Substitutions in a minibinder against a Flavobacteriales LEA-2 domain protein

The target is a late embryogenesis abundant protein LEA-2 subgroup domain-containing protein from Flavobacteriales.

Target sequence: MKNVIFLIFFITIGCGSNIKQIEVRQISDVQFIGVENNQIILKSKLNLFNPNKKKLKASEVYSKIYFNKKYFGEFENINKIILKKNQSSDVDCIIKINTDVFSLSMLYMRKFDLNFDGFIKISFPSSKFKFNIDYSLDSKLLTEKFLNNL

Starting binder sequence: SSKEAFSVLAEKTFKLFALVFDYDRLEREGKLTEEVEREFKRRLDELFDEFMEAKREYEEAKRREQ

Modelled complex:
């Protein structure tokens, strides 16, 4: 009797797809590639931490990028994504920025407010982790240089 | 061409952004030494001069095409 009840609870618990959320840590190694199709193309690495005790395969990493609350561009993964258990992995990403929103006047702004609104899709178990990350920078050294050249 | 000049201008602009973001990251991590500060300032001055040259060349190219 007691063993049957325990097995039922064990099966129910084991059927959940609750994996721990993947942590989006940082973007690094930003490289300018070129300008094409009215877009500025960059490549970068996105550092993701997998806190789970199993390897995960991600099918997609995607984010919209907003600069000072205006749509600026998007990034997405280039290659297949393997997230090793309980460690960080760097994901190769392509960044596309619309040249229409690129303006030299933005270089005169003292505050750089970036917002990343995106998701990570895990293939198995099928899961989707949304993220919304704000990053603000006060770049007074850059601002001083531009103001001195007005 | 103005397309080629714009591409150079965009490259210099994003190099300036990357430098400033790297500096801010190092500051937040508590890794700003006197040597890092000096190298940042040197690179900022160099990149800013390259940006201004790229900006002038873009503006000239754009004028010739009008």
């Amino acid at each position: 009797m007691k063993n049957v009840i325990f097995l039922i609870f064990f099966i129910t618990i084991g059927c959940g797809s609750n994996i721990k959320q993947i942590e989006v840590r940082q973007i690094s190694d930003v490289q300018f590639i070129g300008v094409e199709n009215n877009q500025i193309i960059l490549k970068s690495k996105l550092n993701l931490f997998n806190p789970n005790k199993k390897k995960l395969k991600a099918s997609e990493v995607y984010s919209k990028i907003y600069f000072n609350k205006k749509y600026f561009g998007e990034f997405e993964n280039i290659n297949k994504i393997i997230l090793k258990k309980n460690q960080s992995s760097d994901v190769d990403c392509i960044i596309k920025i619309n040249t229409d929103v690129f303006s030299l006047s933005m270089l005169y702004m003292r505050k750089f407010d970036l917002n990343f609104d995106g998701f990570i899709k895990i293939s198995f178990p099928s899961s989707k982790f949304k993220f919304n990350i704000d990053y603000s920078l006060d770049s007074k050294l850059l601002t001083e240089k531009f103001l001195n050249n007005l | 061409s103005s397309k080629e000049a714009f591409s150079v201008l965009a490259e210099k602009t994003f190099k300036l952004f990357a430098l400033v973001f790297d500096y801010d990251r190092l500051e937040r991590e508590g890794k700003l030494t006197e040597e890092v500060e000096r190298e940042f300032k040197r690179r900022l001055d160099e990149l800013f001069d390259e940006f201004m040259e790229a900006k002038r060349e873009y503006e000239e190219a754009k004028r010739r095409e009008q």

All structures and binding effects here are model predictions, and experiments might show something different.

The first step makes Glu11His/Phe48Tyr in the starting binder, and predicted binding favors the variant. His11, in the first helix, rests against target Phe32 as the glutamate did. Tyr48, in the second helix, keeps the phenylalanine's contacts with target Lys145, Phe146 and Asn149. Binder Phe14 also shifts from target Ile40, Phe72 and Ile97 toward Val30, Gln31 and Phe32. Histidine may suit an aromatic neighbor better than a carboxylate does, and tyrosine may suit a partly polar patch, but neither substitution can be credited separately. The variant becomes the parent, the design on which further substitutions are made.

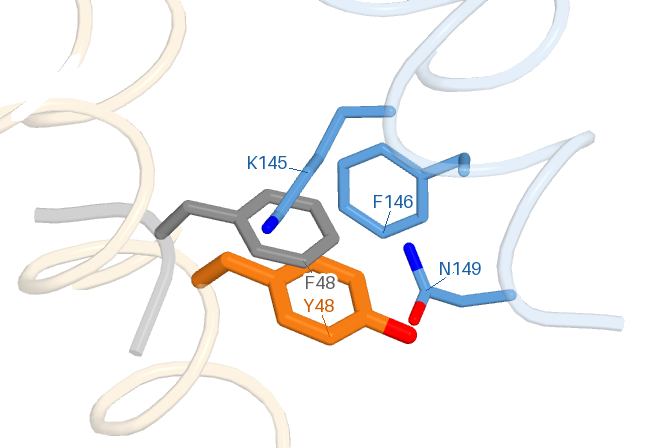
Phe48Tyr beside target Lys145, Phe146 and Asn149, with the old side chain in gray, the new one in orange and target residues in blue. Dashes in these pictures mark polar contacts in a single prediction; the text goes by what most predictions agree on, which may be fewer bonds.

Given Asp24Asn, the variant is expected to bind about as well as the parent. This first-helix residue stays against target Leu137 but trades its hydrogen bond to Tyr135 for one to the backbone of Asp138, while binder Arg28 picks up a bond to Tyr135. The exchange seems to come out even, so the parent stays.

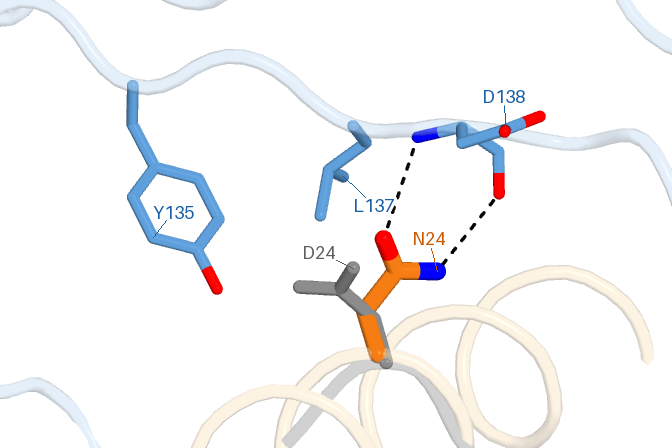
Asp24Asn with target Tyr135, Leu137 and Asp138.

The model places Ala18Arg/Arg28Leu level with the parent in binding. Both sit in the first helix. Ala18 has no lasting contact, and arginine there only grazes target Val30. Leu28 gives up the arginine's packing against target Tyr135 and its hydrogen bond to the Ser136 backbone. Either those contacts are worth little or the two substitutions offset each other. Neither is kept.

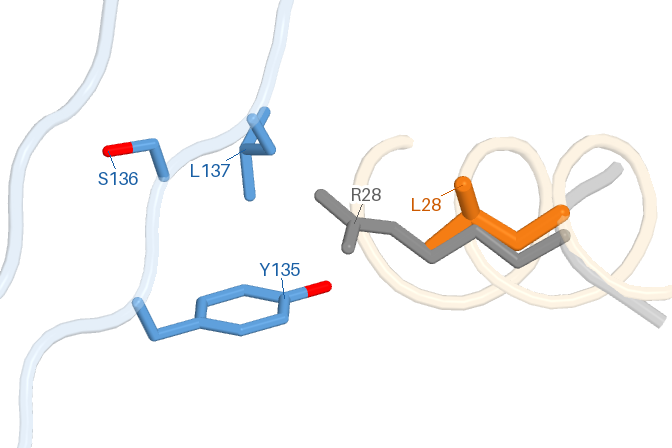
Arg28Leu with target Tyr135, Ser136 and Leu137.

After Val20Tyr/Asp24Gly, predicted binding drops sharply below the parent's. Binder Val20 lies against target Ser139 and Leu142, whereas the much larger tyrosine meets Phe112 and Leu137. Gly24 loses the aspartate's contacts with Tyr135 and Leu137. The whole binder shifts, separating its Phe21 from target Leu114 and its Arg28 from the Ser136 backbone. The ring may be too bulky for the site, and glycine may loosen the helix as well as removing a side chain. Both substitutions are discarded.

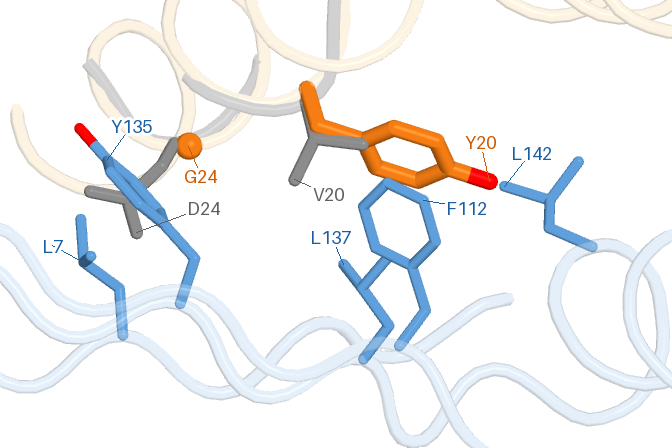
Val20Tyr/Asp24Gly, with the old binder laid onto the new pose, near target Phe112, Tyr135, Leu137 and Leu142.

Ala18Asn strengthens the modelled interaction with the target. Where alanine makes no steady contact, the asparagine forms a hydrogen bond to the backbone of target Val30. A short amide appears well suited to reaching this loop, which the longer arginine only brushed. Binder Phe14 also leaves target Val30, Gln31 and Phe32 for the hydrophobic group of Ile40, Ile97 and Phe102, which may contribute. The design carrying His11, Asn18 and Tyr48 is the new parent.

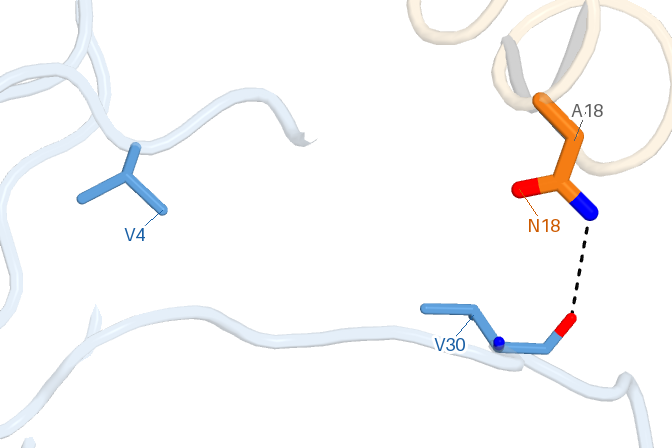
Ala18Asn with target Val4 and Val30.

Between Asp45Ser and the parent, the predicted advantage goes to the parent. Asp45, in the second helix, forms a salt bridge with target Lys145. Serine still makes a hydrogen bond to the lysine but has no charge, so the attraction between opposite charges is probably what matters here. Asp45 stays.

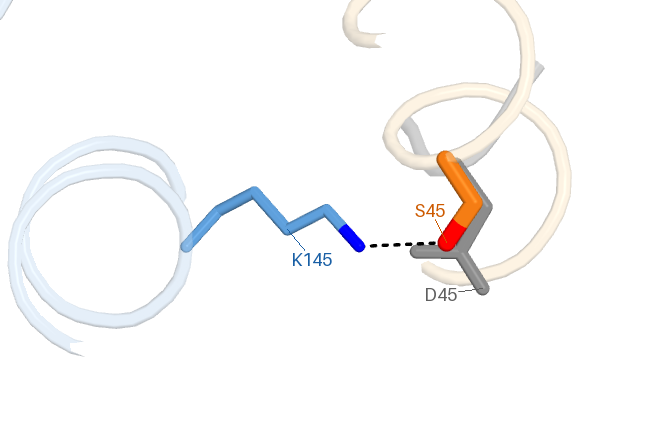
Asp45Ser with target Lys145.

With Asp24Asn/Glu27Lys, the variant is expected to fall short of the parent in binding. Asn24 again swaps the bond to target Tyr135 for one to the Asp138 backbone. Further along the first helix, the charge reversal replaces a salt bridge to target Lys140 with one to Asp138, and binder Phe14 slips back toward Val30 and Phe32. Since Asp24Asn alone was neutral in the earlier parent, suspicion falls on Lys27, which puts a positive charge near Lys140. The pair is dropped.

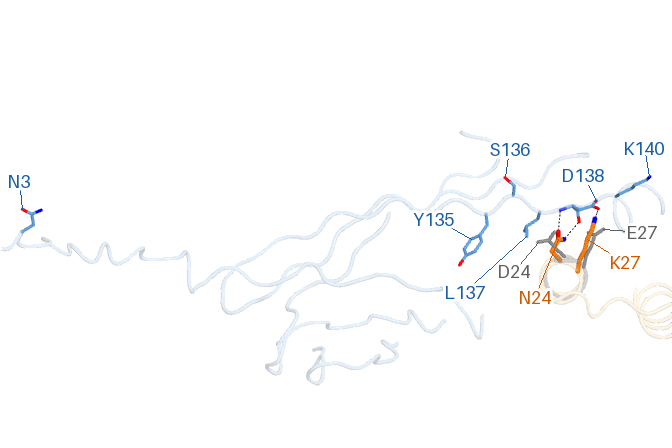
Asp24Asn/Glu27Lys with target Tyr135, Leu137, Asp138 and Lys140.

Computed binding puts Thr13Ser/Asp24Asn below the parent. Thr13, in the first helix, touches target Phe102 and Leu107, while serine, lacking the methyl group, reaches only Phe102. Asn24 makes the same hydrogen-bond exchange as before, and Phe14 again moves toward Val30 and Phe32. The missing methyl is a plausible cause, since even a small group can fill a gap in a hydrophobic surface, though Thr13Ser is not tested alone. The parent is retained.

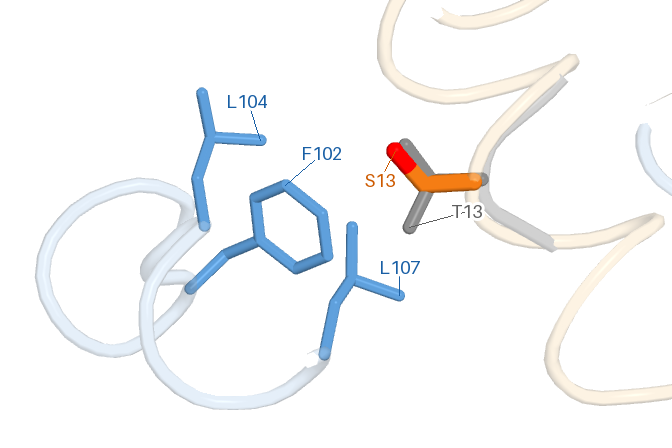
Thr13Ser with target Phe102, Leu104 and Leu107.

Per the model, Phe17Ala moves binding downward from the parent. The ring of Phe17 extends from the middle of the first helix to target Met106, Leu107, Phe112 and Leu142, and alanine holds on to none of them. This single substitution gives direct support for filling that nonpolar pocket with a large side chain. Phe17 stays.

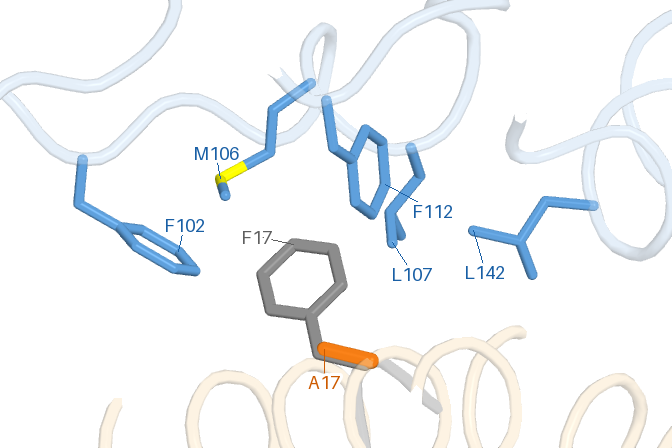
Phe17Ala with target Phe102, Met106, Leu107, Phe112 and Leu142.

Phe14Met/Arg25His leaves the predicted interaction essentially as it is in the parent. Binder Phe14 nestles among target Ile40, Leu42, Ile97 and Phe102, whereas methionine lies against Phe32. Position 25, also in the first helix, makes no steady contact with either side chain. The contacts do not explain why losing so much packing costs so little, although a flexible nonpolar residue may find an adequate alternative. The parent is unchanged.

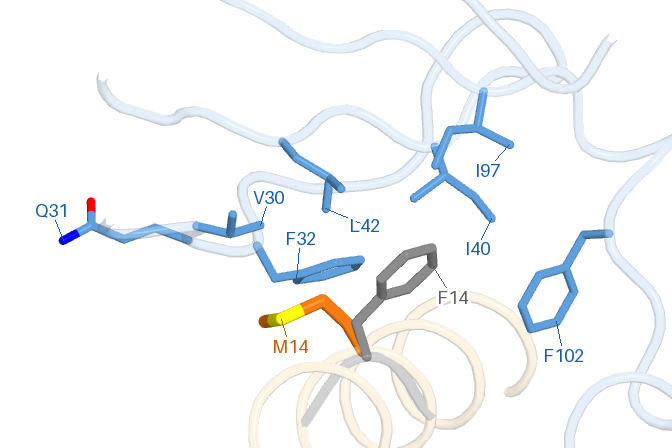
Phe14Met with target Phe32, Ile40, Leu42, Ile97 and Phe102.

Lys41Glu against the parent is a tie in predicted binding. This second-helix lysine only skims target Leu141, and glutamate makes no lasting contact. The charge here seems to matter little, presumably because it has no partner on the target. The substitution is not adopted.

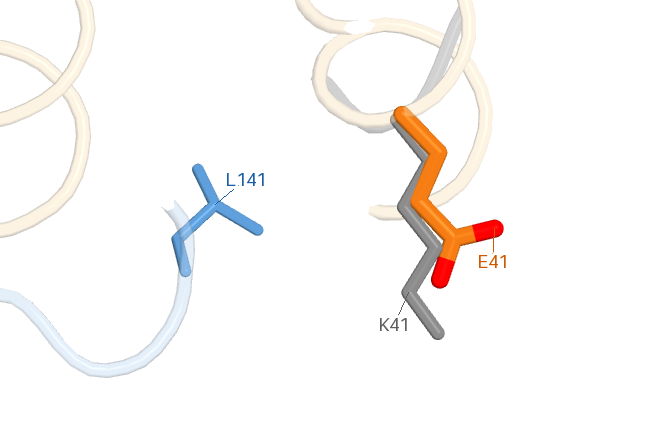
Lys41Glu with target Leu141.

Given Asp22Glu, the variant is expected to match the parent in binding. Neither acid engages the target from this first-helix position. New contacts appear elsewhere, from binder Phe6 to target Ile40 and from binder Leu19 to target Leu141, but bring no evident benefit. Asp22 remains.

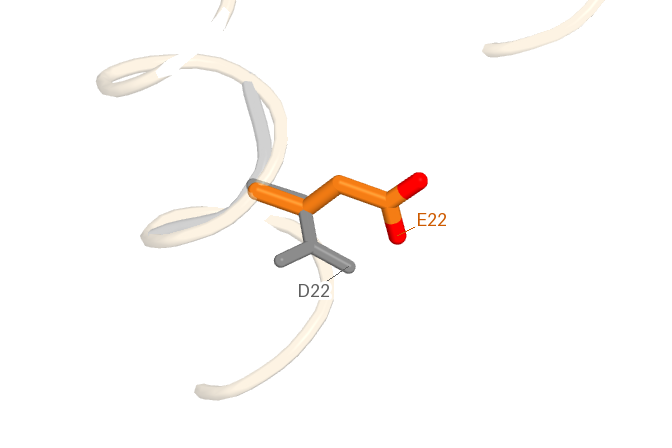
Asp22Glu, with no target residue close enough to be drawn.

Glu59Ile comes out level with the parent in modelled binding. The position lies toward the end of the second helix, away from the target, so the added hydrophobic side chain has no target surface to cover. It is not carried forward.

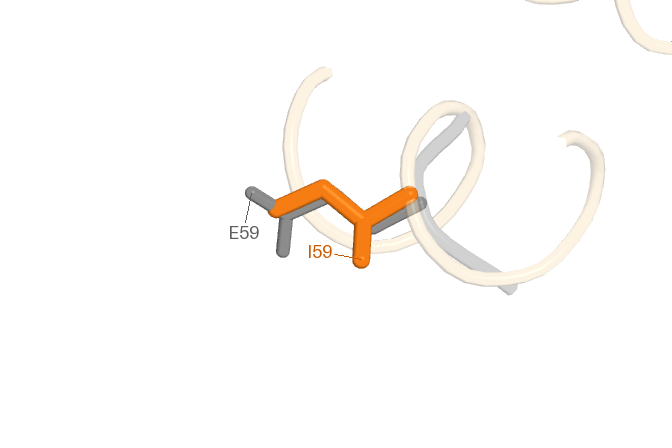
Glu59Ile, with no target residue near enough to appear.

With Phe21His/Arg25Asp, predicted binding falls far below the parent's. Binder Phe21 sits against target Leu114, Tyr135 and Leu137, and histidine replaces all that packing with a hydrogen bond to Tyr135. Position 25 still makes no steady contact, and Phe14 moves toward Val30, Gln31 and Phe32. A smaller, polar ring in a hydrophobic site is the likeliest problem, though the new negative charge at 25 could share the blame. The variant is set aside.

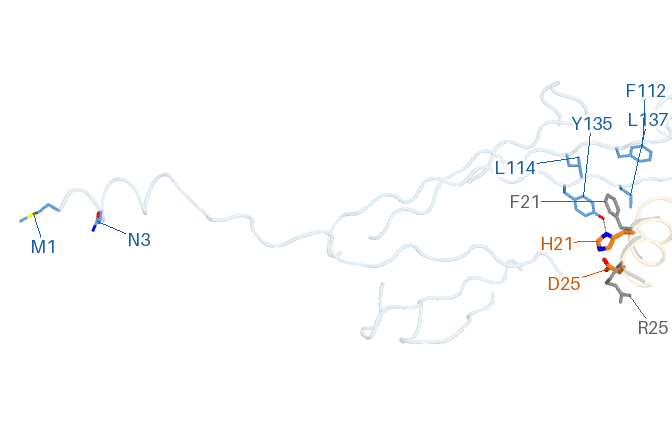
Phe21His/Arg25Asp with target Phe112, Leu114, Tyr135 and Leu137.

Leu44Ala has little effect on the computed interaction relative to the parent. In the second helix, leucine touches target Leu141 and Lys145, and alanine keeps only Leu141. Packing adjusts elsewhere: binder Leu19 gains target Leu141, for example, while binder Phe17 loses Leu142. Bulk appears less important here than at position 17. The parent keeps Leu44.

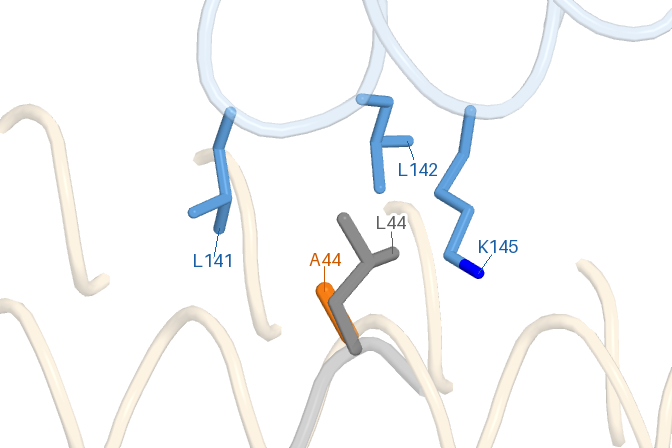
Leu44Ala with target Leu141, Leu142 and Lys145.

Comparing Phe14Met/Phe17Arg with the parent gives the parent a large predicted advantage. Met14 retains only target Leu42 from the phenylalanine's contacts. Arg17 still touches Phe112 and forms hydrogen bonds to Ser139 and the Met106 backbone, but loses Leu107 and Leu142. Binder Val20 and Phe21 also lose some of their packing. Because Met14 was tolerated alongside His25, the charge in the nonpolar pocket is the more likely cause, although removing both rings may compound the damage. Neither substitution is kept.

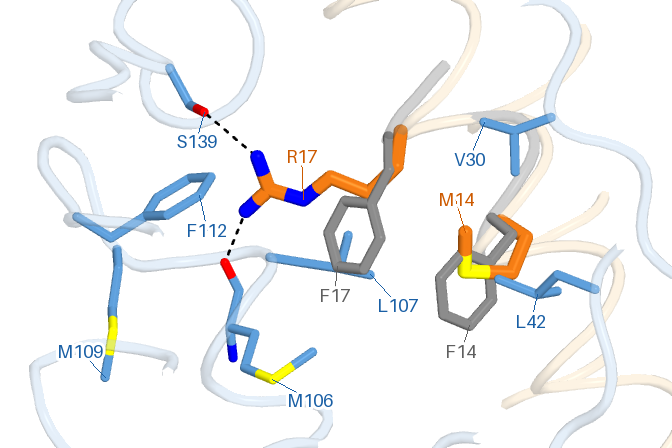
Phe14Met/Phe17Arg with target Leu42, Met106, Leu107, Phe112 and Ser139.

The best design overall is Glu11His/Ala18Asn/Phe48Tyr, which is predicted to bind better than the starting binder and has a confidently modelled interface.

Final binder sequence: SSKEAFSVLAHKTFKLFNLVFDYDRLEREGKLTEEVEREFKRRLDELYDEFMEAKREYEEAKRREQ

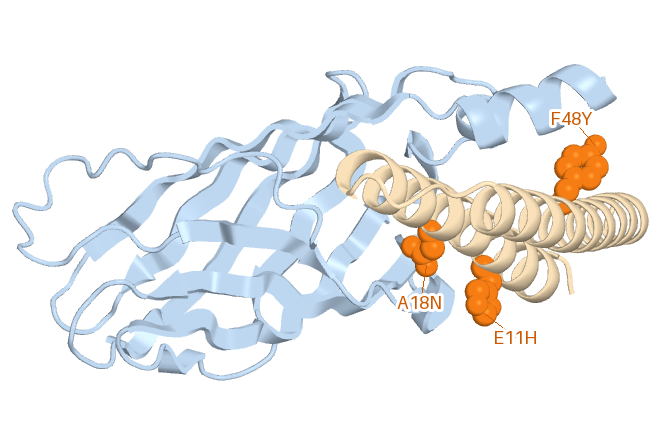
The final complex, with the target in pale blue, the binder in pale orange and the side chains that differ from the start as orange spheres.

The predictions favor a binder whose first helix lays nonpolar side chains along the target's hydrophobic surface. Central to this are Phe17, against target Met106, Leu107, Phe112 and Leu142, and Phe21, against Leu114, Tyr135 and Leu137. Beside them, threonine at 13 and a compact valine at 20 appear to fit, while position 14 seems to accept methionine as well as phenylalanine. Binder Phe6 and Phe51 add further packing, though neither is varied here.

Around this core, the models favor Asn18 bonding to the target's Val30 backbone, and acids at binder positions 27 and 45 facing target Lys140 and Lys145. His11 and Tyr48 are favored as a pair, and position 24 takes aspartate or asparagine. Positions 22, 41, 44 and 59 tolerate the substitutions tried without predicted gain. The changes to avoid are shrinking the side chain at 17, placing polar or charged groups at 17 or 21, combining bulk at 20 with glycine at 24, and removing or reversing the charges that face the target's lysines. In these models, a new hydrogen bond does not make up for lost packing in the hydrophobic core.